The starting design is a 72-residue minibinder, two helices joined by a loop, that lies against RuvC from Chlorobium phaeovibrioides, an enzyme that cuts Holliday junctions in DNA.

Target sequence: MVVLGIDPGSLATGYGVVSGDGRESFRALSCGLIRLHPRKSHAVRVGEIYRELSELIGELKPDRVAIETAFVGKNVQSALKLGQVRGAIMALSFNSGVPIFEYAPREVKSAVTGRGGAAKEQVAFMVASMLSLSSVPKPFDVTDALGVALCDLLRCGGGQKERQTDMKGSGGGLCGWGDFVRASPDRVL

Starting binder: SAREMAIEIFRNMLASIARELRRSLEEVRESRRAGDARASEELRREFLRFSQRRAVARVRLYARILLRFLNQ

The two are predicted to dock like this:
Amino acid sequence: MVVLGIDPGSLATGYGVVSGDGRESFRALSCGLIRLHPRKSHAVRVGEIYRELSELIGELKPDRVAIETAFVGKNVQSALKLGQVRGAIMALSFNSGVPIFEYAPREVKSAVTGRGGAAKEQVAFMVASMLSLSSVPKPFDVTDALGVALCDLLRCGGGQKERQTDMKGSGGGLCGWGDFVRASPDRVL
Amino acid sequence: SAREMAIEIFRNMLASIARELRRSLEEVRESRRAGDARASEELRREFLRFSQRRAVARVRLYARILLRFLNQ
Repeated sequence: MVVLGIDPGSLATGYGVVSGDGRESFRALSCGLIRLHPRKSHAVRVGEIYRELSELIGELKPDRVAIETAFVGKNVQSALKLGQVRGAIMALSFNSGVPIFEYAPREVKSAVTGRGGAAKEQVAFMVASMLSLSSVPKPFDVTDALGVALCDLLRCGGGQKERQTDMKGSGGGLCGWGDFVRASPDRVL
Repeated sequence: SAREMAIEIFRNMLASIARELRRSLEEVRESRRAGDARASEELRREFLRFSQRRAVARVRLYARILLRFLNQ
């Protein structure tokens, strides 16, 4: 199973493509940062994110897209711009026929380190360790994107999933009884 | 140090895995008490087996990581 993890941002968007086998073996196929020049308009930045991720999806053909949940801060304009980046990524996933899944930051940290409150350094350490990387990728946006992909792979796994499901009902970012029942519709009495 | 971080994270992961197994058992017990018509006892047993296999896989993964840093 191949997962494209995305840490969305309007000035820099992190991505990581991870291959996983049996929740015990993981490999990074690609990772990096989409940096956008500060003088370019927001519309151009959104388009460049869409284009670069579209090329990546075409090349690596992930089975799933995993994206970190955005939380609205105090600045409405920043929240709208980030929402537009996220909307472009959702549209890209739809147009590519690749299901998209959303994870809260605490879910990612918990899945990777065992603590939802873990420091970024601990997350980066475990991401590099799980993927057998020779050095910790920089900046944290890259390890955060790889962490989102790992979180998705460590969760209960595949099945078709529409964006924005009841993921929070599972608690702690792992497949619970409710998710298991939904994944087994032919076995429900 | 890397060794100390690996040990700390391994402890945290063991505690997390224990909580997840406990939660899985509690979810099945609640489903049984509520008379959840969507589920058979066979499906409940399958979920608990799935939860156990997942826990074992995670312990193996984290033990390999820990051993790498203990062997430095």

At one end of the binder, M5, A6, I9 and F69 gather around target F125, while L61, Y62 and I65 cover target M130. At the other end, the loop and both helices surround target W177, with binder L43, F47 and F50 also resting on target F180. Every structure and binding outcome here comes from computation, and none from experiment. Each mutant is built on the best design so far, the working design, and compared with it.

Does S24D+S31D cost us anything in predicted binding? No, it gains binding, and the pair enters the working design. Binder position 24 has no steady contact before or after. Further along the first helix, D31 still leans on target W177 but lacks the serine's hydrogen bond to it, and binder V28 now touches that tryptophan too. The replacements arrive together, so neither can take the credit alone.

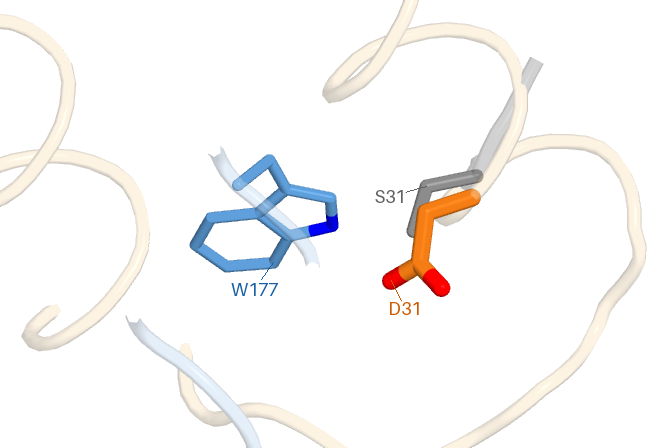
S31D beside target W177, with the old side chain in gray, the new one in orange and the target in blue. The close-ups each come from a single predicted structure, whose polar contacts are dashed; the text goes by what most predictions agree on, which may be fewer bonds.

Is the A2M+N12W mutant predicted to bind more strongly? No, it appears to bind more weakly, and we drop it. Both larger side chains add contact from the first helix: M2 settles on target F125, and W12 reaches target Q122 as well as G114 and R115. Elsewhere, binder F50 leaves target F180, and binder Y62 loses target A111 and M130. Those losses may outweigh the local gains.

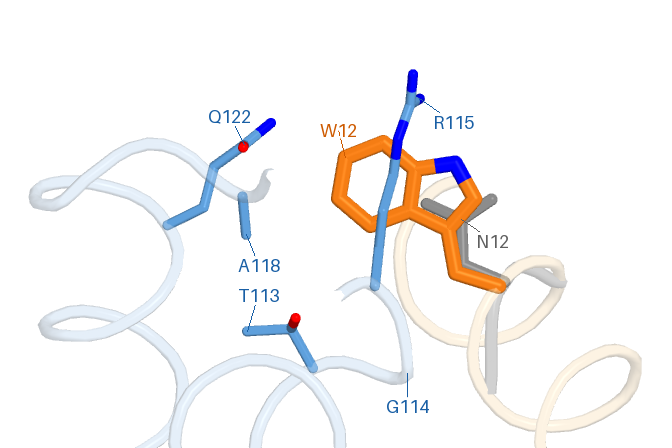
N12W near target G114, R115 and Q122.

Does the modelled binder bind better with A57S? No, about the same. This second-helix alanine rests against target E24, and serine keeps that contact while adding a hydrogen bond. Such a bond may do little more than replace one to water. Alanine stays.

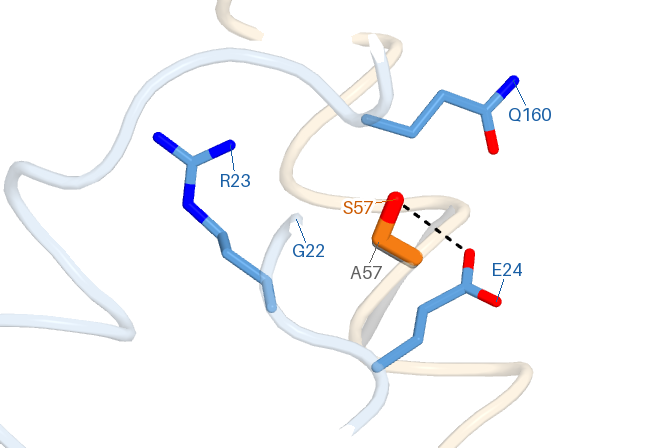
A57S with target G22, R23 and E24.

Does N12M+A37L carry a cost in predicted binding? Probably yes, so the pair is left behind. M12 touches target T113 and R115, where asparagine touched G114 and R115. In the binder's loop, A37 made a backbone hydrogen bond with target L189, whereas L37 simply lies against it. Trading that pairing for a greasy contact may hurt, though either replacement could be responsible.

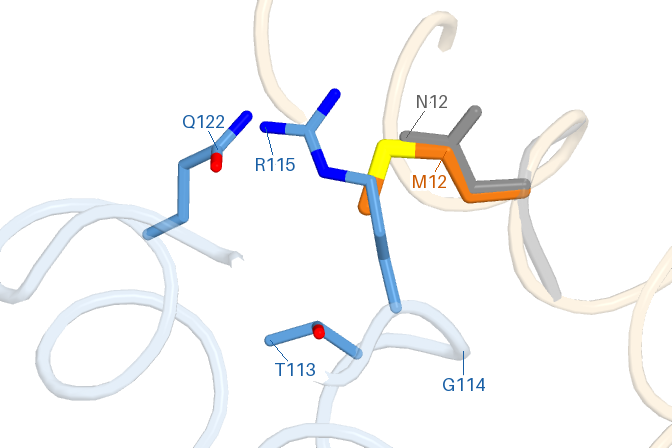
N12M near target T113, G114 and R115.

Is the M13A mutant predicted to bind more strongly? Yes, slightly, and it becomes the working design. Methionine in the first helix pressed on target T113 and G114, which alanine only grazes. A smaller side chain might let the helix sit more comfortably there, but no new contact accounts for the gain.

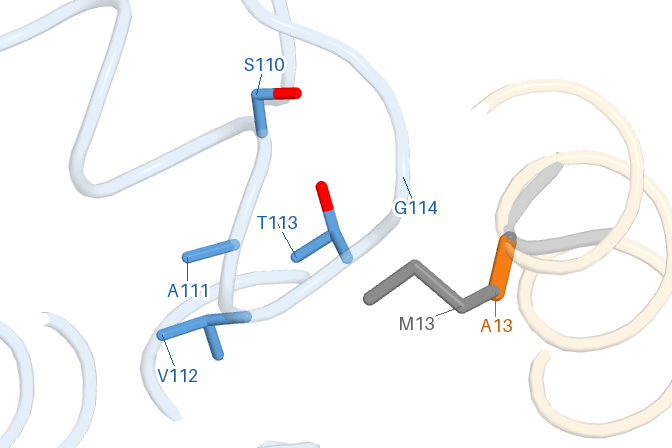
M13A facing target residues S110 through G114.

Is the binder expected to bind better with S16R? No, worse, so serine stays. Arginine preserves the serine's hydrogen bond to target S110 and its contact with G114, but brings a positive charge close to target R155. Repulsion in this particular arrangement is a plausible cause.

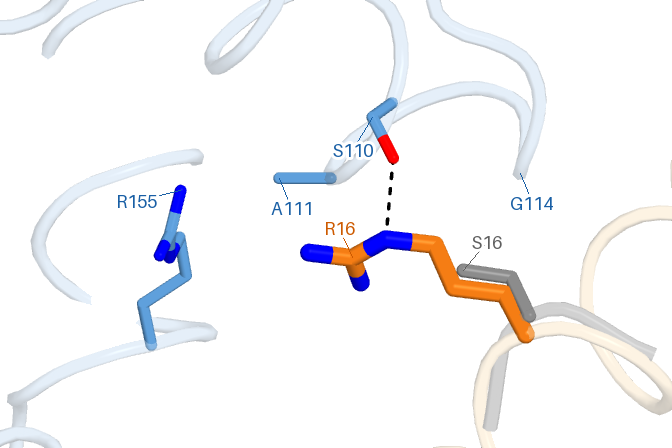
S16R among target S110, G114 and R155.

Does V28I cost us any computed binding? No, binding holds. Valine and isoleucine both lie against target W177 from the first helix, and the extra carbon seems to add nothing useful. We keep valine.

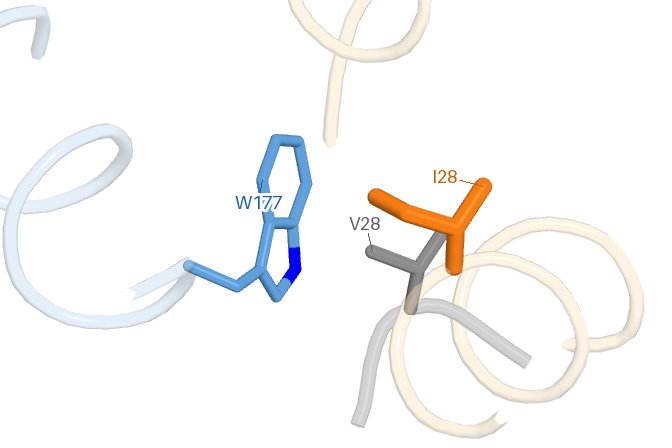
V28I next to target W177.

Is A57S predicted to bind more strongly now that A13 is in place? No, it again appears comparable. The serine makes the same hydrogen bond to target E24 as before, with no clear advantage over alanine's simple contact, and is not adopted.

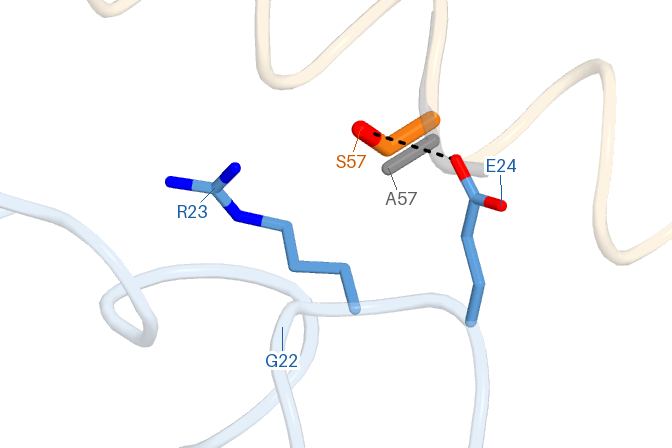
A57S alongside target R23 and E24.

Does the modelled binder do better with R23L? No, about the same. Neither arginine nor leucine at this first-helix position holds a steady contact with the target, which may be why removing the charge matters so little. The working design is unchanged.

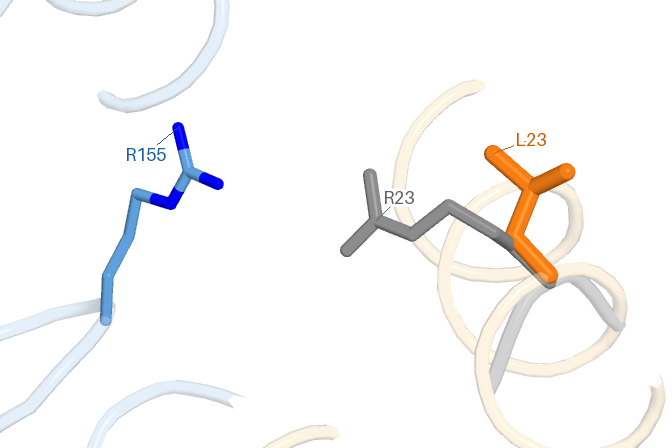
The binder's R23L replacement, with target R155.

Does F47T cost us anything in predicted binding? Yes, binding weakens, and F47 stays. From the second helix, its ring spans target G176, W177 and F180, while threonine reaches only W177. A small polar side chain seems unable to stand in for a broad ring against two aromatic neighbors.

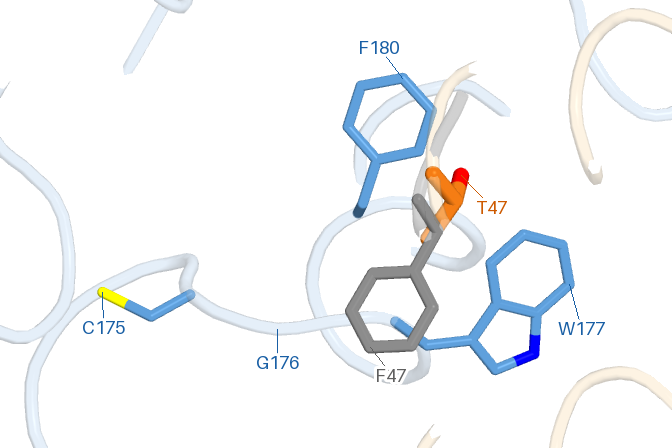
F47T with target G176, W177 and F180.

Is the V28A mutant predicted to bind more strongly? No, it appears comparable, and valine remains. Even alanine keeps in touch with target W177. Together with the isoleucine result, this suggests that size matters little at binder position 28.

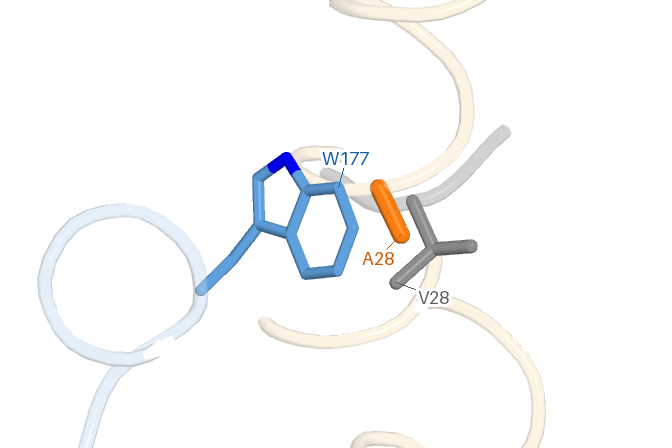
V28A beside target W177.

Is binding expected to improve with D31V+E46N? No, it gets worse, and we keep both acids. V31 still touches target W177. On the second helix, N46 contacts target F180 and V188 but gives up the glutamate's salt bridge to target R187. That missing charge pair is a reasonable suspect, although its effect cannot be separated from that of D31V.

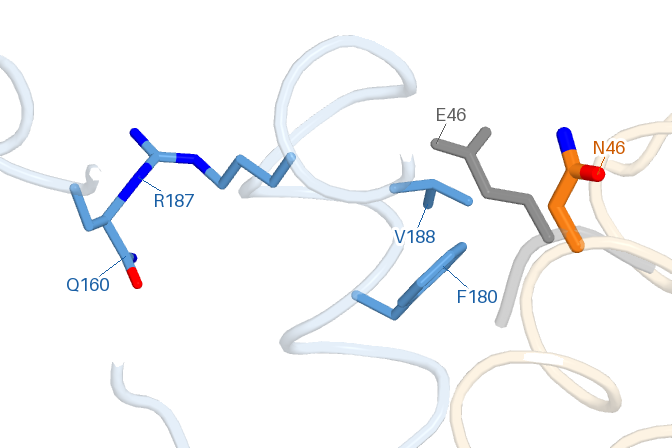
E46N near target F180, R187 and V188.

Does F50M cost us any computed binding? Yes, it binds less well and is set aside. The second-helix phenylalanine lies on target C175 and F180; methionine keeps F180 but exchanges C175 for G159. A flexible chain may fill this space less effectively than a flat, rigid ring.

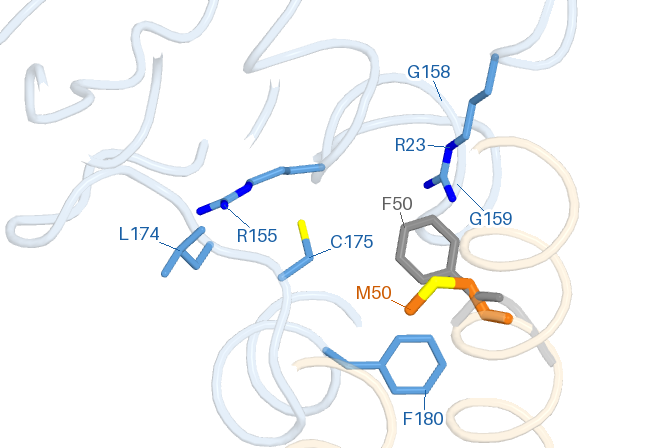
F50M among target G159, C175 and F180.

Is the F50I+R68S mutant predicted to bind more strongly? No, it appears weaker, so neither replacement is kept. I50 touches target F180 and Q160 but, like methionine, misses C175. Near the binder's end, S68 loses the hydrogen bond that arginine made to the backbone of target S129. The result fits a preference for the ring at position 50, though both changes may contribute.

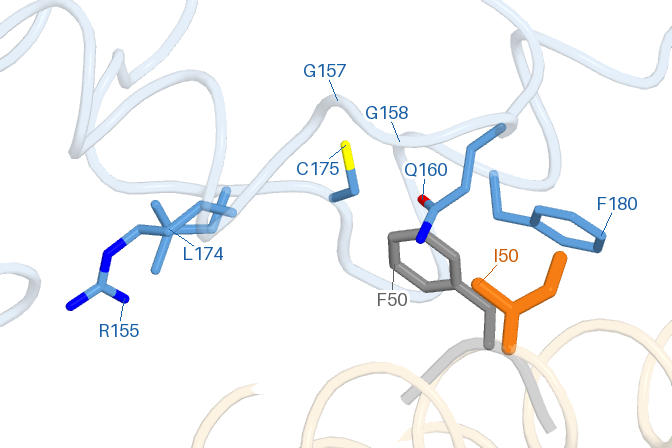
F50I with target Q160, C175 and F180.

Does the modelled binder bind better with Y62F? Yes, better, and F62 joins the working design. Removing the hydroxyl from this second-helix ring gives up a hydrogen bond to the backbone of target A111. The ring keeps target M126 and M130 and gains V112. These neighbors are all nonpolar, so burying the hydroxyl may have cost more than its hydrogen bond repaid.

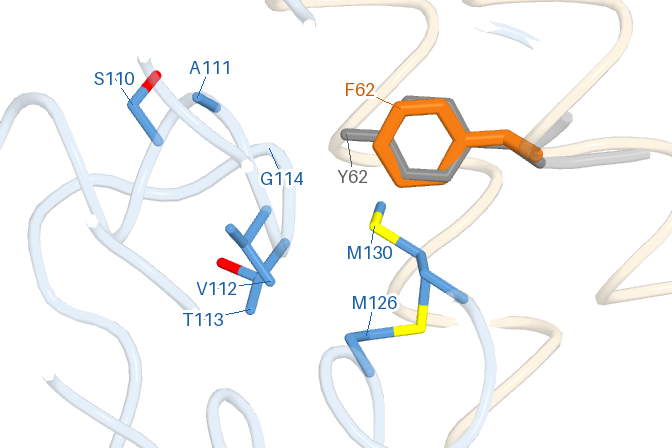
Y62F among target A111, V112, M126 and M130.

Does S16R cost any predicted binding with F62 in place? No, this time binding holds, though without a gain we keep serine. Arginine again retains target S110 and G114, but its positive neighbor is now target R106 instead of R155. The earlier penalty may depend on where the side chain points, a matter the contacts alone cannot settle.

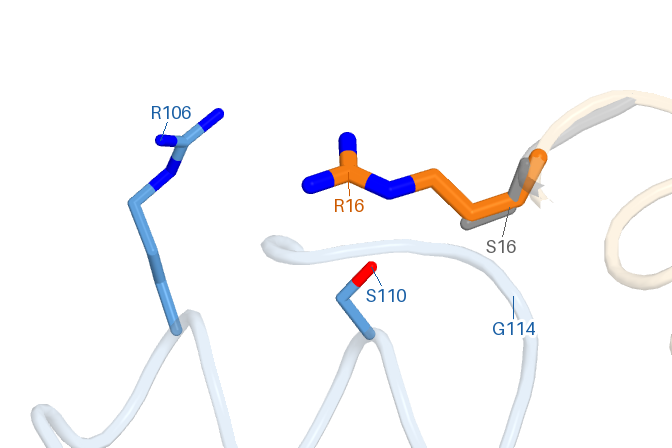
S16R near target R106, S110 and G114.

Is the R58Q mutant predicted to bind more strongly? No, it appears comparable. The second-helix arginine only brushes target A111 and L154, whereas glutamine hydrogen bonds to the L154 backbone. Meanwhile binder S16 loses its bond to target S110, so gains and losses may cancel. R58 stays.

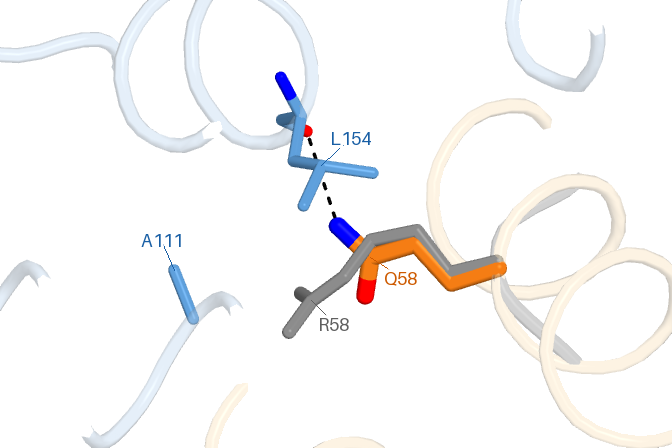
R58Q with target A111 and L154.

Is the binder expected to bind better with V28M+R44Y? No, about the same, and the pair is not carried forward. These positions, one on each helix, touch target W177 both before and after. Offering that tryptophan a longer chain and another ring brings no evident net benefit.

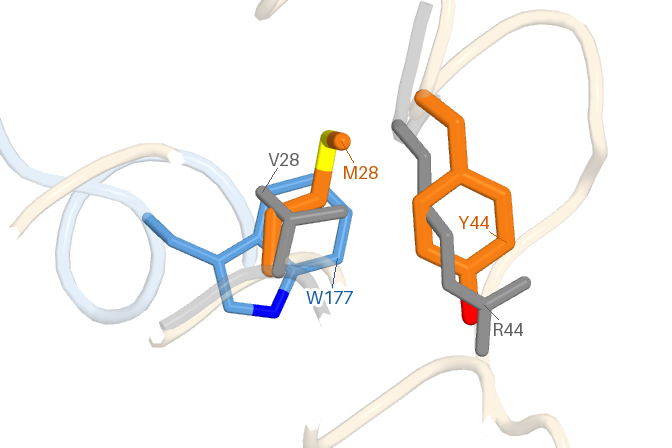
V28M+R44Y around target W177.

Does N12D cost us anything in predicted binding? No, binding holds. Aspartate keeps the asparagine's contact with target G114 and adds a salt bridge to R115. The charges suit each other, but water may compete for them along this target loop. Asparagine stays.

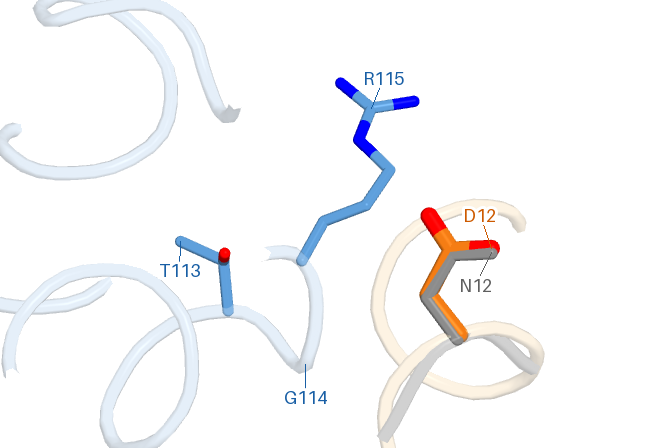
N12D beside target T113, G114 and R115.

The best design overall carries M13A+S24D+S31D+Y62F. It is predicted to bind far better than the starting design, and its interface is modelled with confidence.

Final binder: SAREMAIEIFRNALASIARELRRDLEEVREDRRAGDARASEELRREFLRFSQRRAVARVRLFARILLRFLNQ

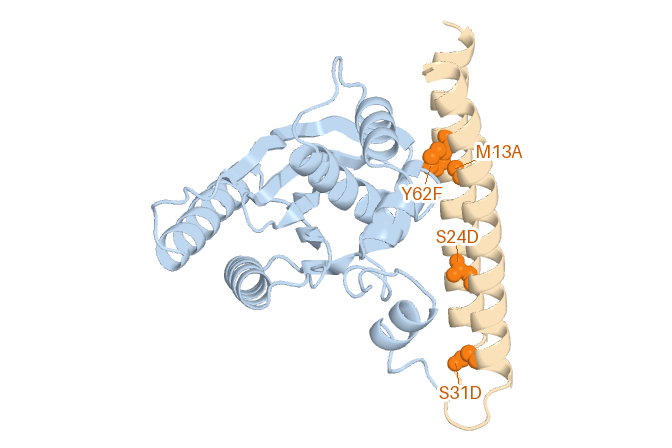
The whole final complex, with the target in pale blue, the binder in pale orange and side chains that differ from the start as orange spheres.

So what does this target want? The predictions favor a binder that covers two hydrophobic patches. On the one formed by target W177 and F180, they favor phenylalanine at binder positions 47 and 50. On the one formed by target V112, M126 and M130, they prefer phenylalanine to tyrosine at binder position 62. Binder L61 and I65 extend that contact, and M5, I9 and F69 surround target F125, although none of these five is tested by a replacement.

Around those patches, the predictions favor the binder's aspartate pair at 24 and 31 and, slightly, alanine over methionine at 13. Keeping glutamate at 46 opposite target R187 looks prudent, as does avoiding bulk at 12, though both lessons come from double mutants. Binder positions 23, 28, 57 and 58 tolerate the alternatives tried, and an added hydrogen bond or salt bridge does not by itself promise better predicted binding. The changes to avoid are placing an arginine at binder position 16 close to target R155 and giving up the binder's rings at 47 and 50.